# Fitting a nanobody to a DUF3768 domain

How do you grip a surface where aromatic rings, opposite charges and exposed backbone lie side by side? A binder has to cover the greasy parts without leaving polar groups buried and unpartnered. That is the problem at this site on a DUF3768 domain-containing protein from Alphaproteobacteria, and the binder is a 115-residue nanobody. Nothing here is measured in an assay: all structures and effects on binding are predictions.

Target sequence: MNDAAKIAILNDRARQTFMDCRVVITQGIQSLGETATAEILSAVQSFDAFTADNDPYGEHDFGKIIYAGTDVFWKWDYYDLDFTMHSPDPTDTTVTARVLTIMLAEEY

Starting nanobody: QVQLVESGGALVQPGGSLRLSCAASGFTIRVIDMRWYRQAPGKEREWVAGMFPPIGTLSYEDSVKGRFTISRDDARNTVYLQMNSLKPEDTAVYYCNVKLHGEYWGQGTQVTVSS

Numbering runs sequentially along each chain and follows no antibody scheme. Target residues are always labelled as such, and all other residues and every mutation belong to the binder. Each trial is built on and compared with the reference, meaning the best design so far.

At the start, the CDR1 loop meets target K75, Y79, M103, E107 and Y108. CDR2 covers several strand residues and the loop around target T84, while CDR3 touches target F62 and Y108.

## CDR1 and CDR2 at the target's tyrosines

Q: Does predicted binding survive F27W with F52R intact?

A: No, it weakens. F27 in CDR1 only grazes target Y108, whereas F52 in CDR2 rests against target Y79, T84 and M85. Putting a charge on that largely nonpolar patch may be costly, but the variant has no reliable modelled position, and the two mutations cannot be judged separately.

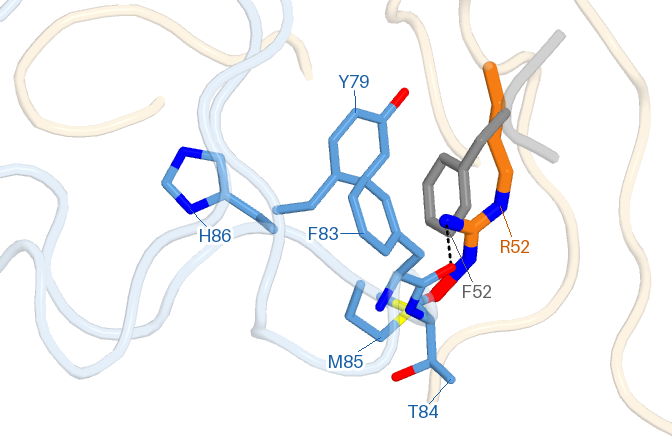
F52R, with the old side chain in gray, the new one in orange, and target Y79, F83, T84, M85 and H86 in blue. Here and below, any dashes link polar atoms that lie close in one sampled model; the text follows the consensus of the predictions, so the two can differ.

Q: What happens to binding when the nanobody carries F27G and I32G?

A: It is predicted to deteriorate. I32 in CDR1 lies against target K75 and Y108. Glycine has no side chain to offer them, and two glycines may also loosen the loop. Both ideas are inferences, since the new contacts are uncertain.

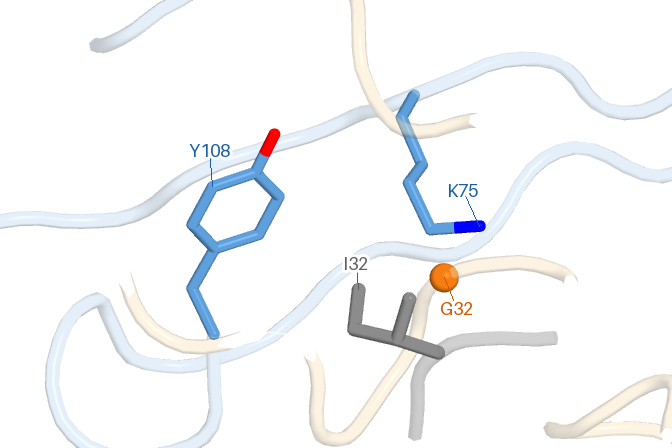
I32G beside target K75 and Y108.

Q: True or false: compared with the reference, D33Y changes binding very little.

A: False; predicted binding deteriorates. D33 in CDR1 touches and hydrogen-bonds to target Y79, but sits near the like charge of target D77. Tyrosine removes that repulsion, yet the variant cannot be placed with confidence. The short acid may supply a polar contact worth more than the repulsion costs.

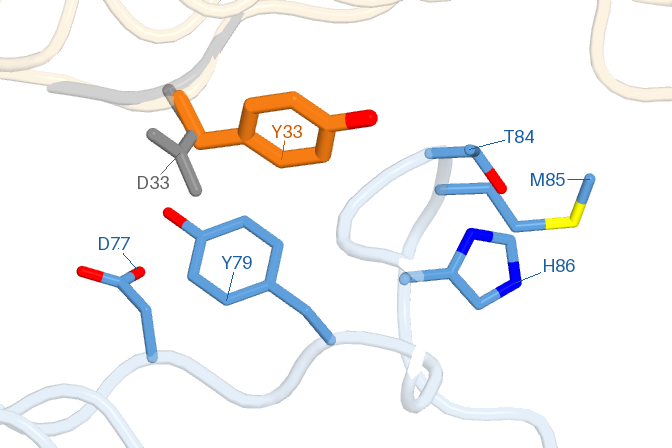
D33Y laid onto the earlier design's pose, with target D77, Y79, T84, M85 and H86.

Q: Could you check whether F52W gives the target a stronger partner than the reference?

A: No, the prediction is a weaker one. Tryptophan keeps an aromatic face for target Y79, T84 and M85, but its double ring may be too bulky for the space. No dependable pose is available to confirm this.

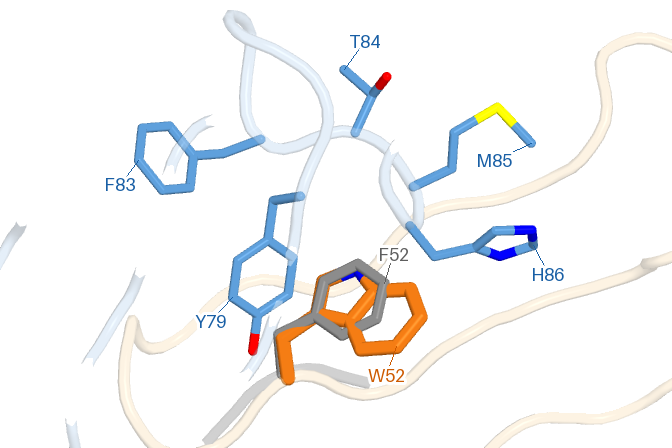
F52W among target Y79, F83, T84, M85 and H86.

Q: Does binding come through D33E and P54G intact?

A: No, it is expected to weaken. Glutamate keeps the charge but lengthens the side chain that bonds to target Y79. Glycine replaces a rigid CDR2 proline that leans on target V24. Either could disturb the fit, and the variant's arrangement on the target is unresolved.

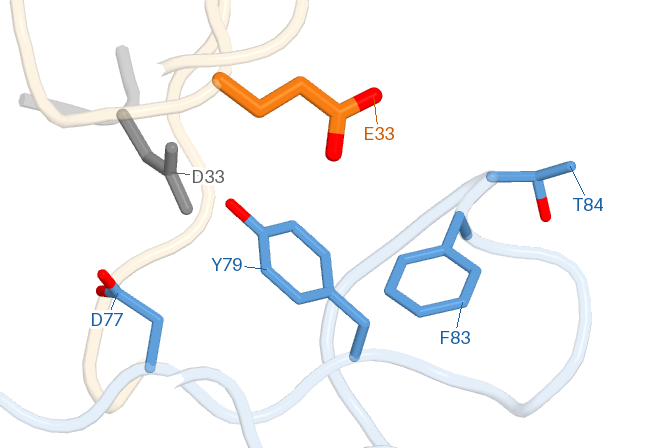
D33E near target D77, Y79, F83 and T84.

Q: What happens to binding with D33L and S59Q?

A: Modelled binding deteriorates. Leucine's side chain cannot hydrogen-bond to target Y79, and glutamine may overshoot the backbone of target T84, where S59 of CDR2 bonds. With no trustworthy pose, the loss cannot be assigned to either. The starting design remains the reference.

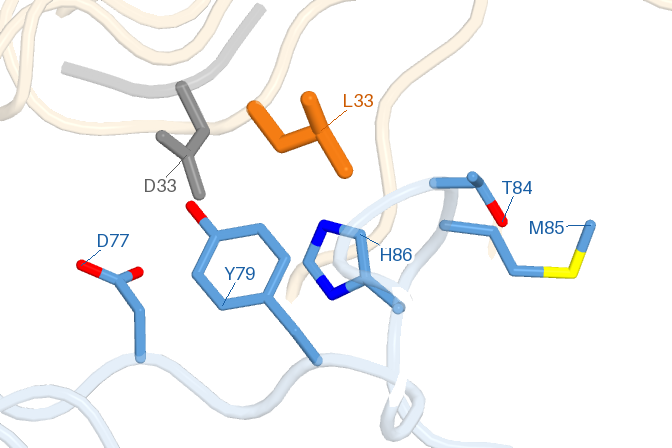
D33L with target D77, Y79, T84, M85 and H86.

Q: True or false: I32H makes very little difference to binding.

A: False; predicted binding improves. Histidine lies against target K75 and Y108 just as isoleucine does, and T28 loses a hydrogen bond to the backbone of target Y108, so the contacts do not explain the gain. A small polar ring may suit a place between a lysine and a tyrosine. I32H is carried forward.

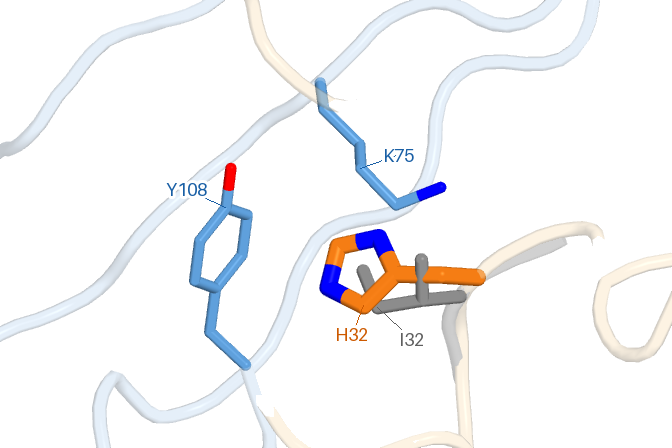
I32H beside target K75 and Y108.

## CDR3 and the target's strands

Q: Does G102R give the target a stronger partner than the reference?

A: No, an equivalent one is predicted. Neither glycine nor arginine makes a lasting target contact from this CDR3 position in these models. V31 picks up a contact with target E107, to no evident benefit, and the reference is unchanged.

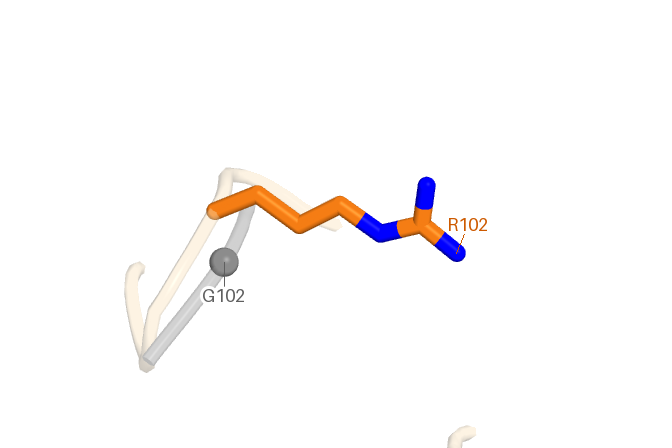
G102R, with no target residue close enough to be drawn.

Q: Does binding survive F52L with P54K?

A: Yes, it is predicted to stay intact. Leucine gives up the ring's packing and merely brushes target F83. Lysine forms a salt bridge with target D77 but also approaches the positive target K75. Among other shifts, H32 loses its contact with target K75 and R35 gains a bond to the backbone of target T84. Gains and losses plausibly cancel, and neither mutation is kept.

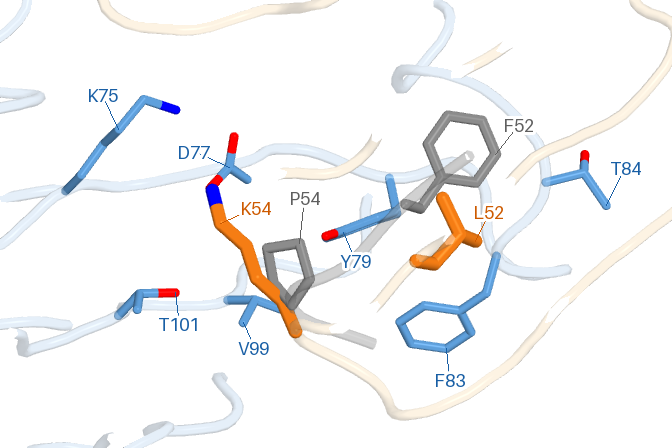
P54K and F52L with target K75, D77, Y79, F83, T84, V99 and T101.

## The target loop from D82 to H86

Q: What happens to binding when the nanobody carries T57R?

A: It is predicted to improve. Threonine in CDR2 hardly reaches target F83, while the longer arginine hydrogen-bonds to the backbone of target D82. Reach is a likely explanation, and no salt bridge appears. V31 also gains a contact with target E107, though S59 loses its bond to target T84. T57R joins the reference.

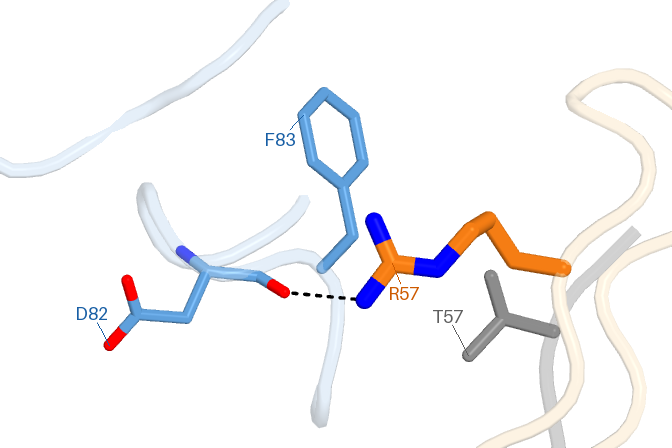
T57R next to target D82 and F83.

Q: True or false: R35Q with G102R changes binding very little.

A: False; computed binding improves greatly. R35 in CDR1 skims target Y79, M85 and H86, and glutamine skims only the last. R102 now rests on target Y57. D33 gains packing and a hydrogen bond with target H86, although some contacts go, including the bond from R57 to target D82.

G102R alone makes no clear difference on an earlier reference, which suggests a role for R35Q, perhaps in freeing D33 to meet target H86. The background has since changed, however, so the credit stays with the pair. Both are carried forward.

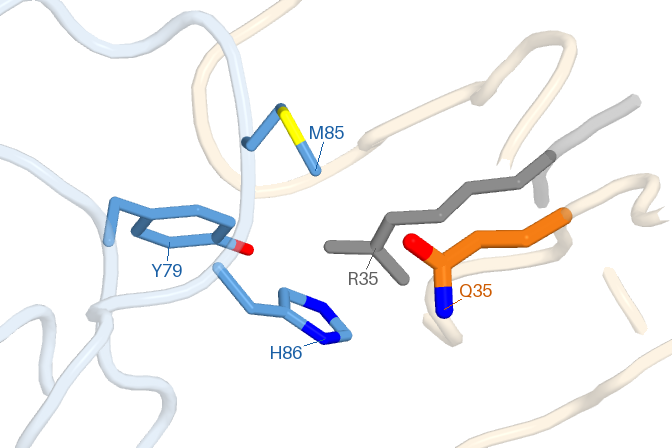
R35Q near target Y79, M85 and H86.

Q: Could you check whether F52Y with L100F makes a stronger partner?

A: Yes, a stronger one is predicted. Tyrosine keeps a ring against target Y79, trades contact with target M85 for target T84, and hydrogen-bonds to that threonine's backbone. In CDR3, phenylalanine settles against target Y108, which leucine only grazes in the reference. Either mutation or both may account for the gain, and both are kept.

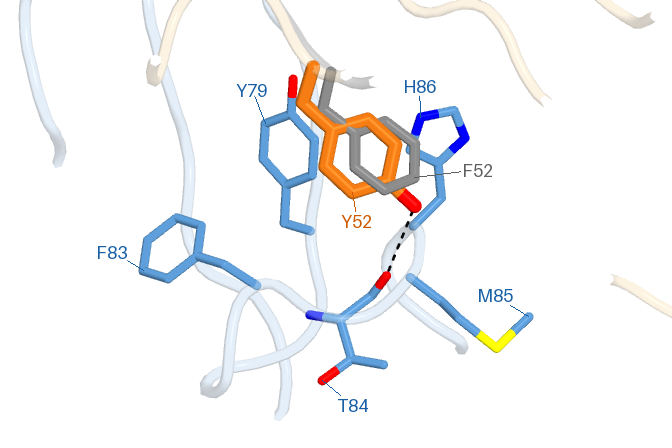
F52Y among target Y79, F83, T84, M85 and H86.

Q: Does binding survive S59T intact?

A: Yes, it is predicted to hold level. In the current reference, S59 again bonds to the backbone of target T84 and sits against that residue. Threonine does the same, presumably because it also carries a hydroxyl close to the main chain. Serine stays.

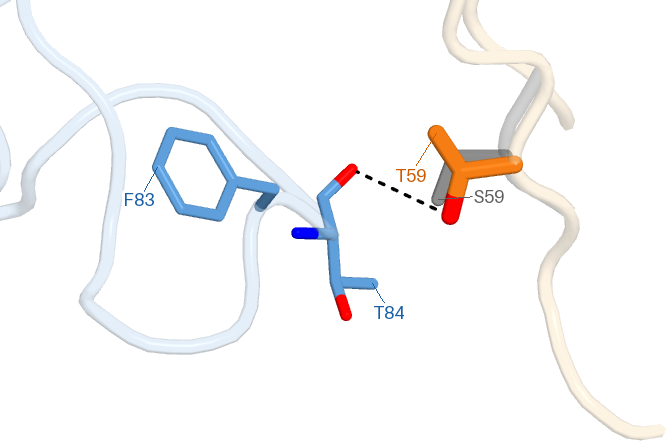
S59T beside target F83 and T84.

## The target's C-terminus and aromatic patches

Q: What happens to binding with T28E and R30I?

A: It is expected to stay level. In CDR1, glutamate loses threonine's hydrogen bond to the backbone of target E107, but keeps its packing and the backbone-to-backbone bond with target Y108. Isoleucine sits more firmly on target E107 than arginine does. The exchange seems even, and neither mutation is adopted.

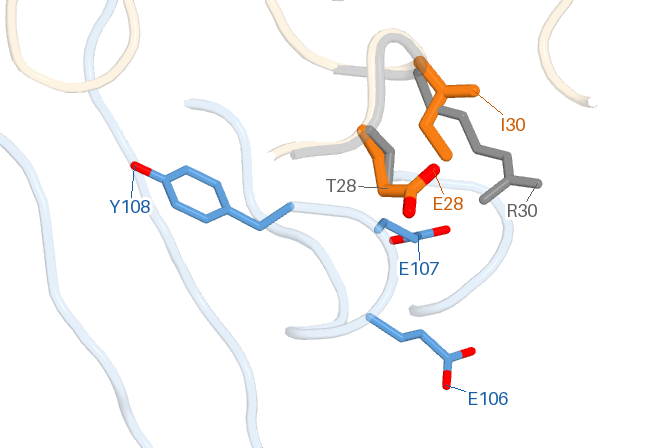
T28E and R30I with target E106, E107 and Y108.

Q: True or false: Y52H leaves binding much as it is in the reference.

A: False; predicted binding deteriorates sharply. Histidine still touches target Y79 and bonds to the backbone of target T84, but no longer packs against that threonine. D33 also loses its hold on target H86. A hydrogen bond alone seems insufficient here, perhaps because the smaller ring gives its neighbours less support.

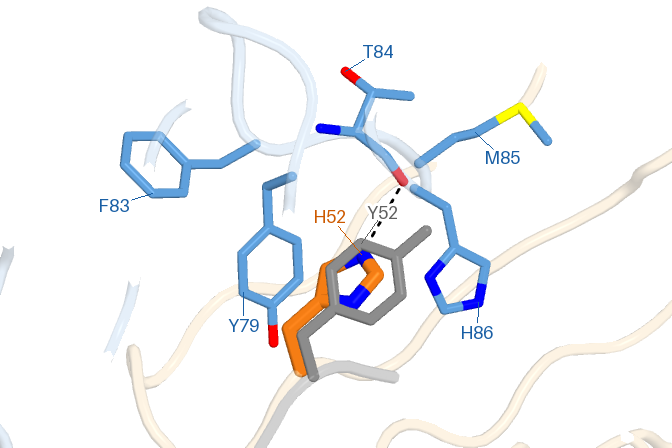
Y52H among target Y79, F83, T84, M85 and H86.

Q: Does Y52A give the target a stronger partner?

A: No, a far weaker one is predicted. Alanine retains contact with target Y79 but loses both packing and bonding at target T84, and D33 again parts from target H86. The repeated loss suggests that Y52 helps to organize this patch.

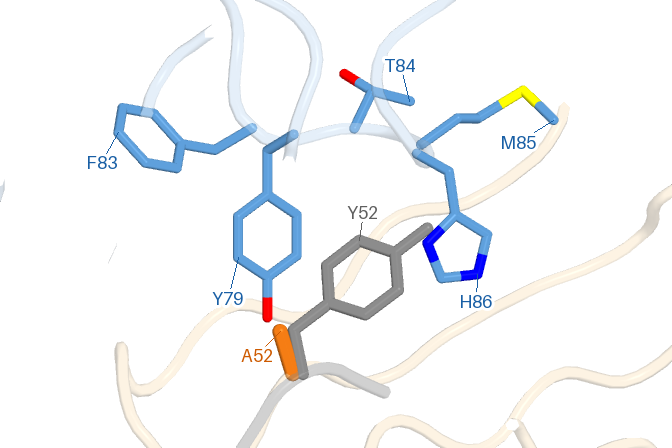
Y52A with target Y79, F83, T84, M85 and H86.

Q: Does binding come through D33V intact?

A: No, modelled binding weakens greatly. Valine still touches target Y79 and H86 and removes the like charge near target D77, but it hydrogen-bonds to neither ring. H101 also shifts from target F62 and Y108 to target Y57 and D61. A new bond from Q35 to target H86 apparently cannot replace what aspartate supplies.

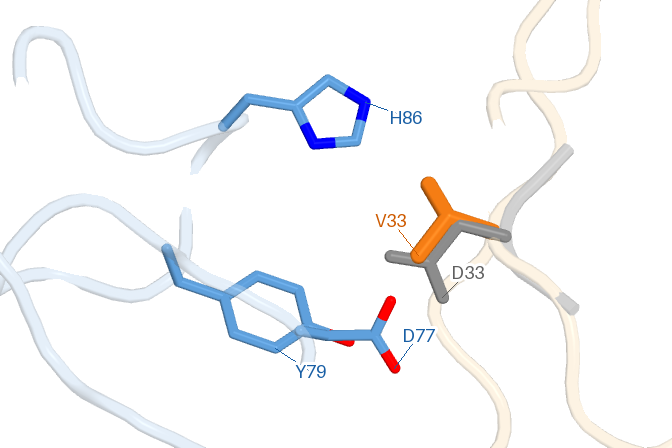
D33V near target D77, Y79 and H86.

Q: What happens to binding when the nanobody carries H32F?

A: It is predicted to deteriorate. Phenylalanine keeps the contacts with target K75 and Y108, but T28 loses its bonds to the backbone of target E107 and Y108, and H101 no longer packs against target Y108. The larger, nonpolar ring may unsettle the end of the target chain. Histidine stays.

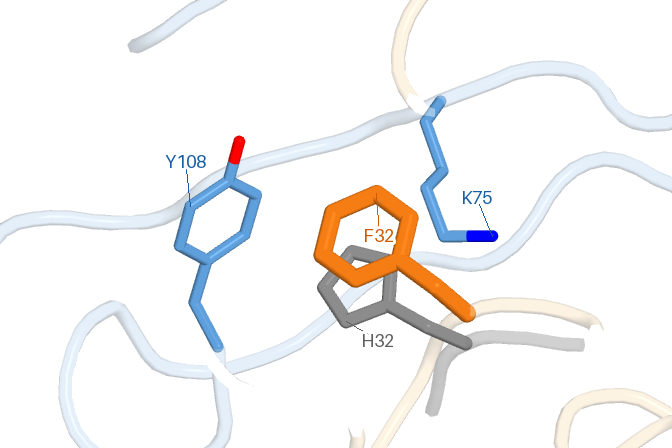
H32F beside target K75 and Y108.

## The whole interface

The best design carries I32H, R35Q, F52Y, T57R, L100F and G102R. It is predicted to bind far better than the starting nanobody, and its interface is modelled with confidence.

Final nanobody: QVQLVESGGALVQPGGSLRLSCAASGFTIRVHDMQWYRQAPGKEREWVAGMYPPIGRLSYEDSVKGRFTISRDDARNTVYLQMNSLKPEDTAVYYCNVKFHREYWGQGTQVTVSS

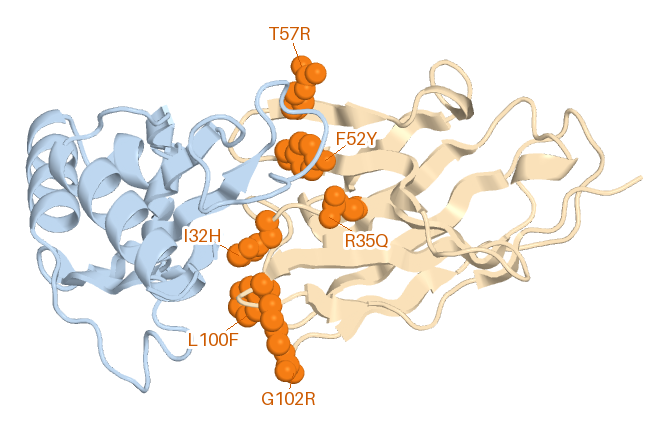
The final complex, with the target in pale blue, the binder in pale orange and the side chains that differ from the start as orange spheres.

Around target Y79 and the neighbouring loop, the predictions favor side chains that both pack and hydrogen-bond. Aspartate at 33 bonds to target Y79 and H86, and tyrosine at 52 covers target Y79 while bonding to the backbone of target T84. A long arginine at 57 and a small hydroxyl at 59, serine or threonine, engage the same loop's backbone. W47 and I55 add nonpolar contact, though neither is varied here.

At target Y108, the predictions favor a cluster of rings: histidine at 32, alongside F100 and H101. Position 28 adds a main-chain bond that both threonine and glutamate maintain. Q35 with R102, like Y52 with F100, earns its predicted gain as a pair.

The predictions argue against swapping the tyrosine at 52 for histidine or alanine, enlarging that position to tryptophan, placing phenylalanine at 32, or stripping 27 and 32 to glycine together. They also argue against replacing D33 just because it sits near a like charge: every variant tried without it is predicted to bind less well.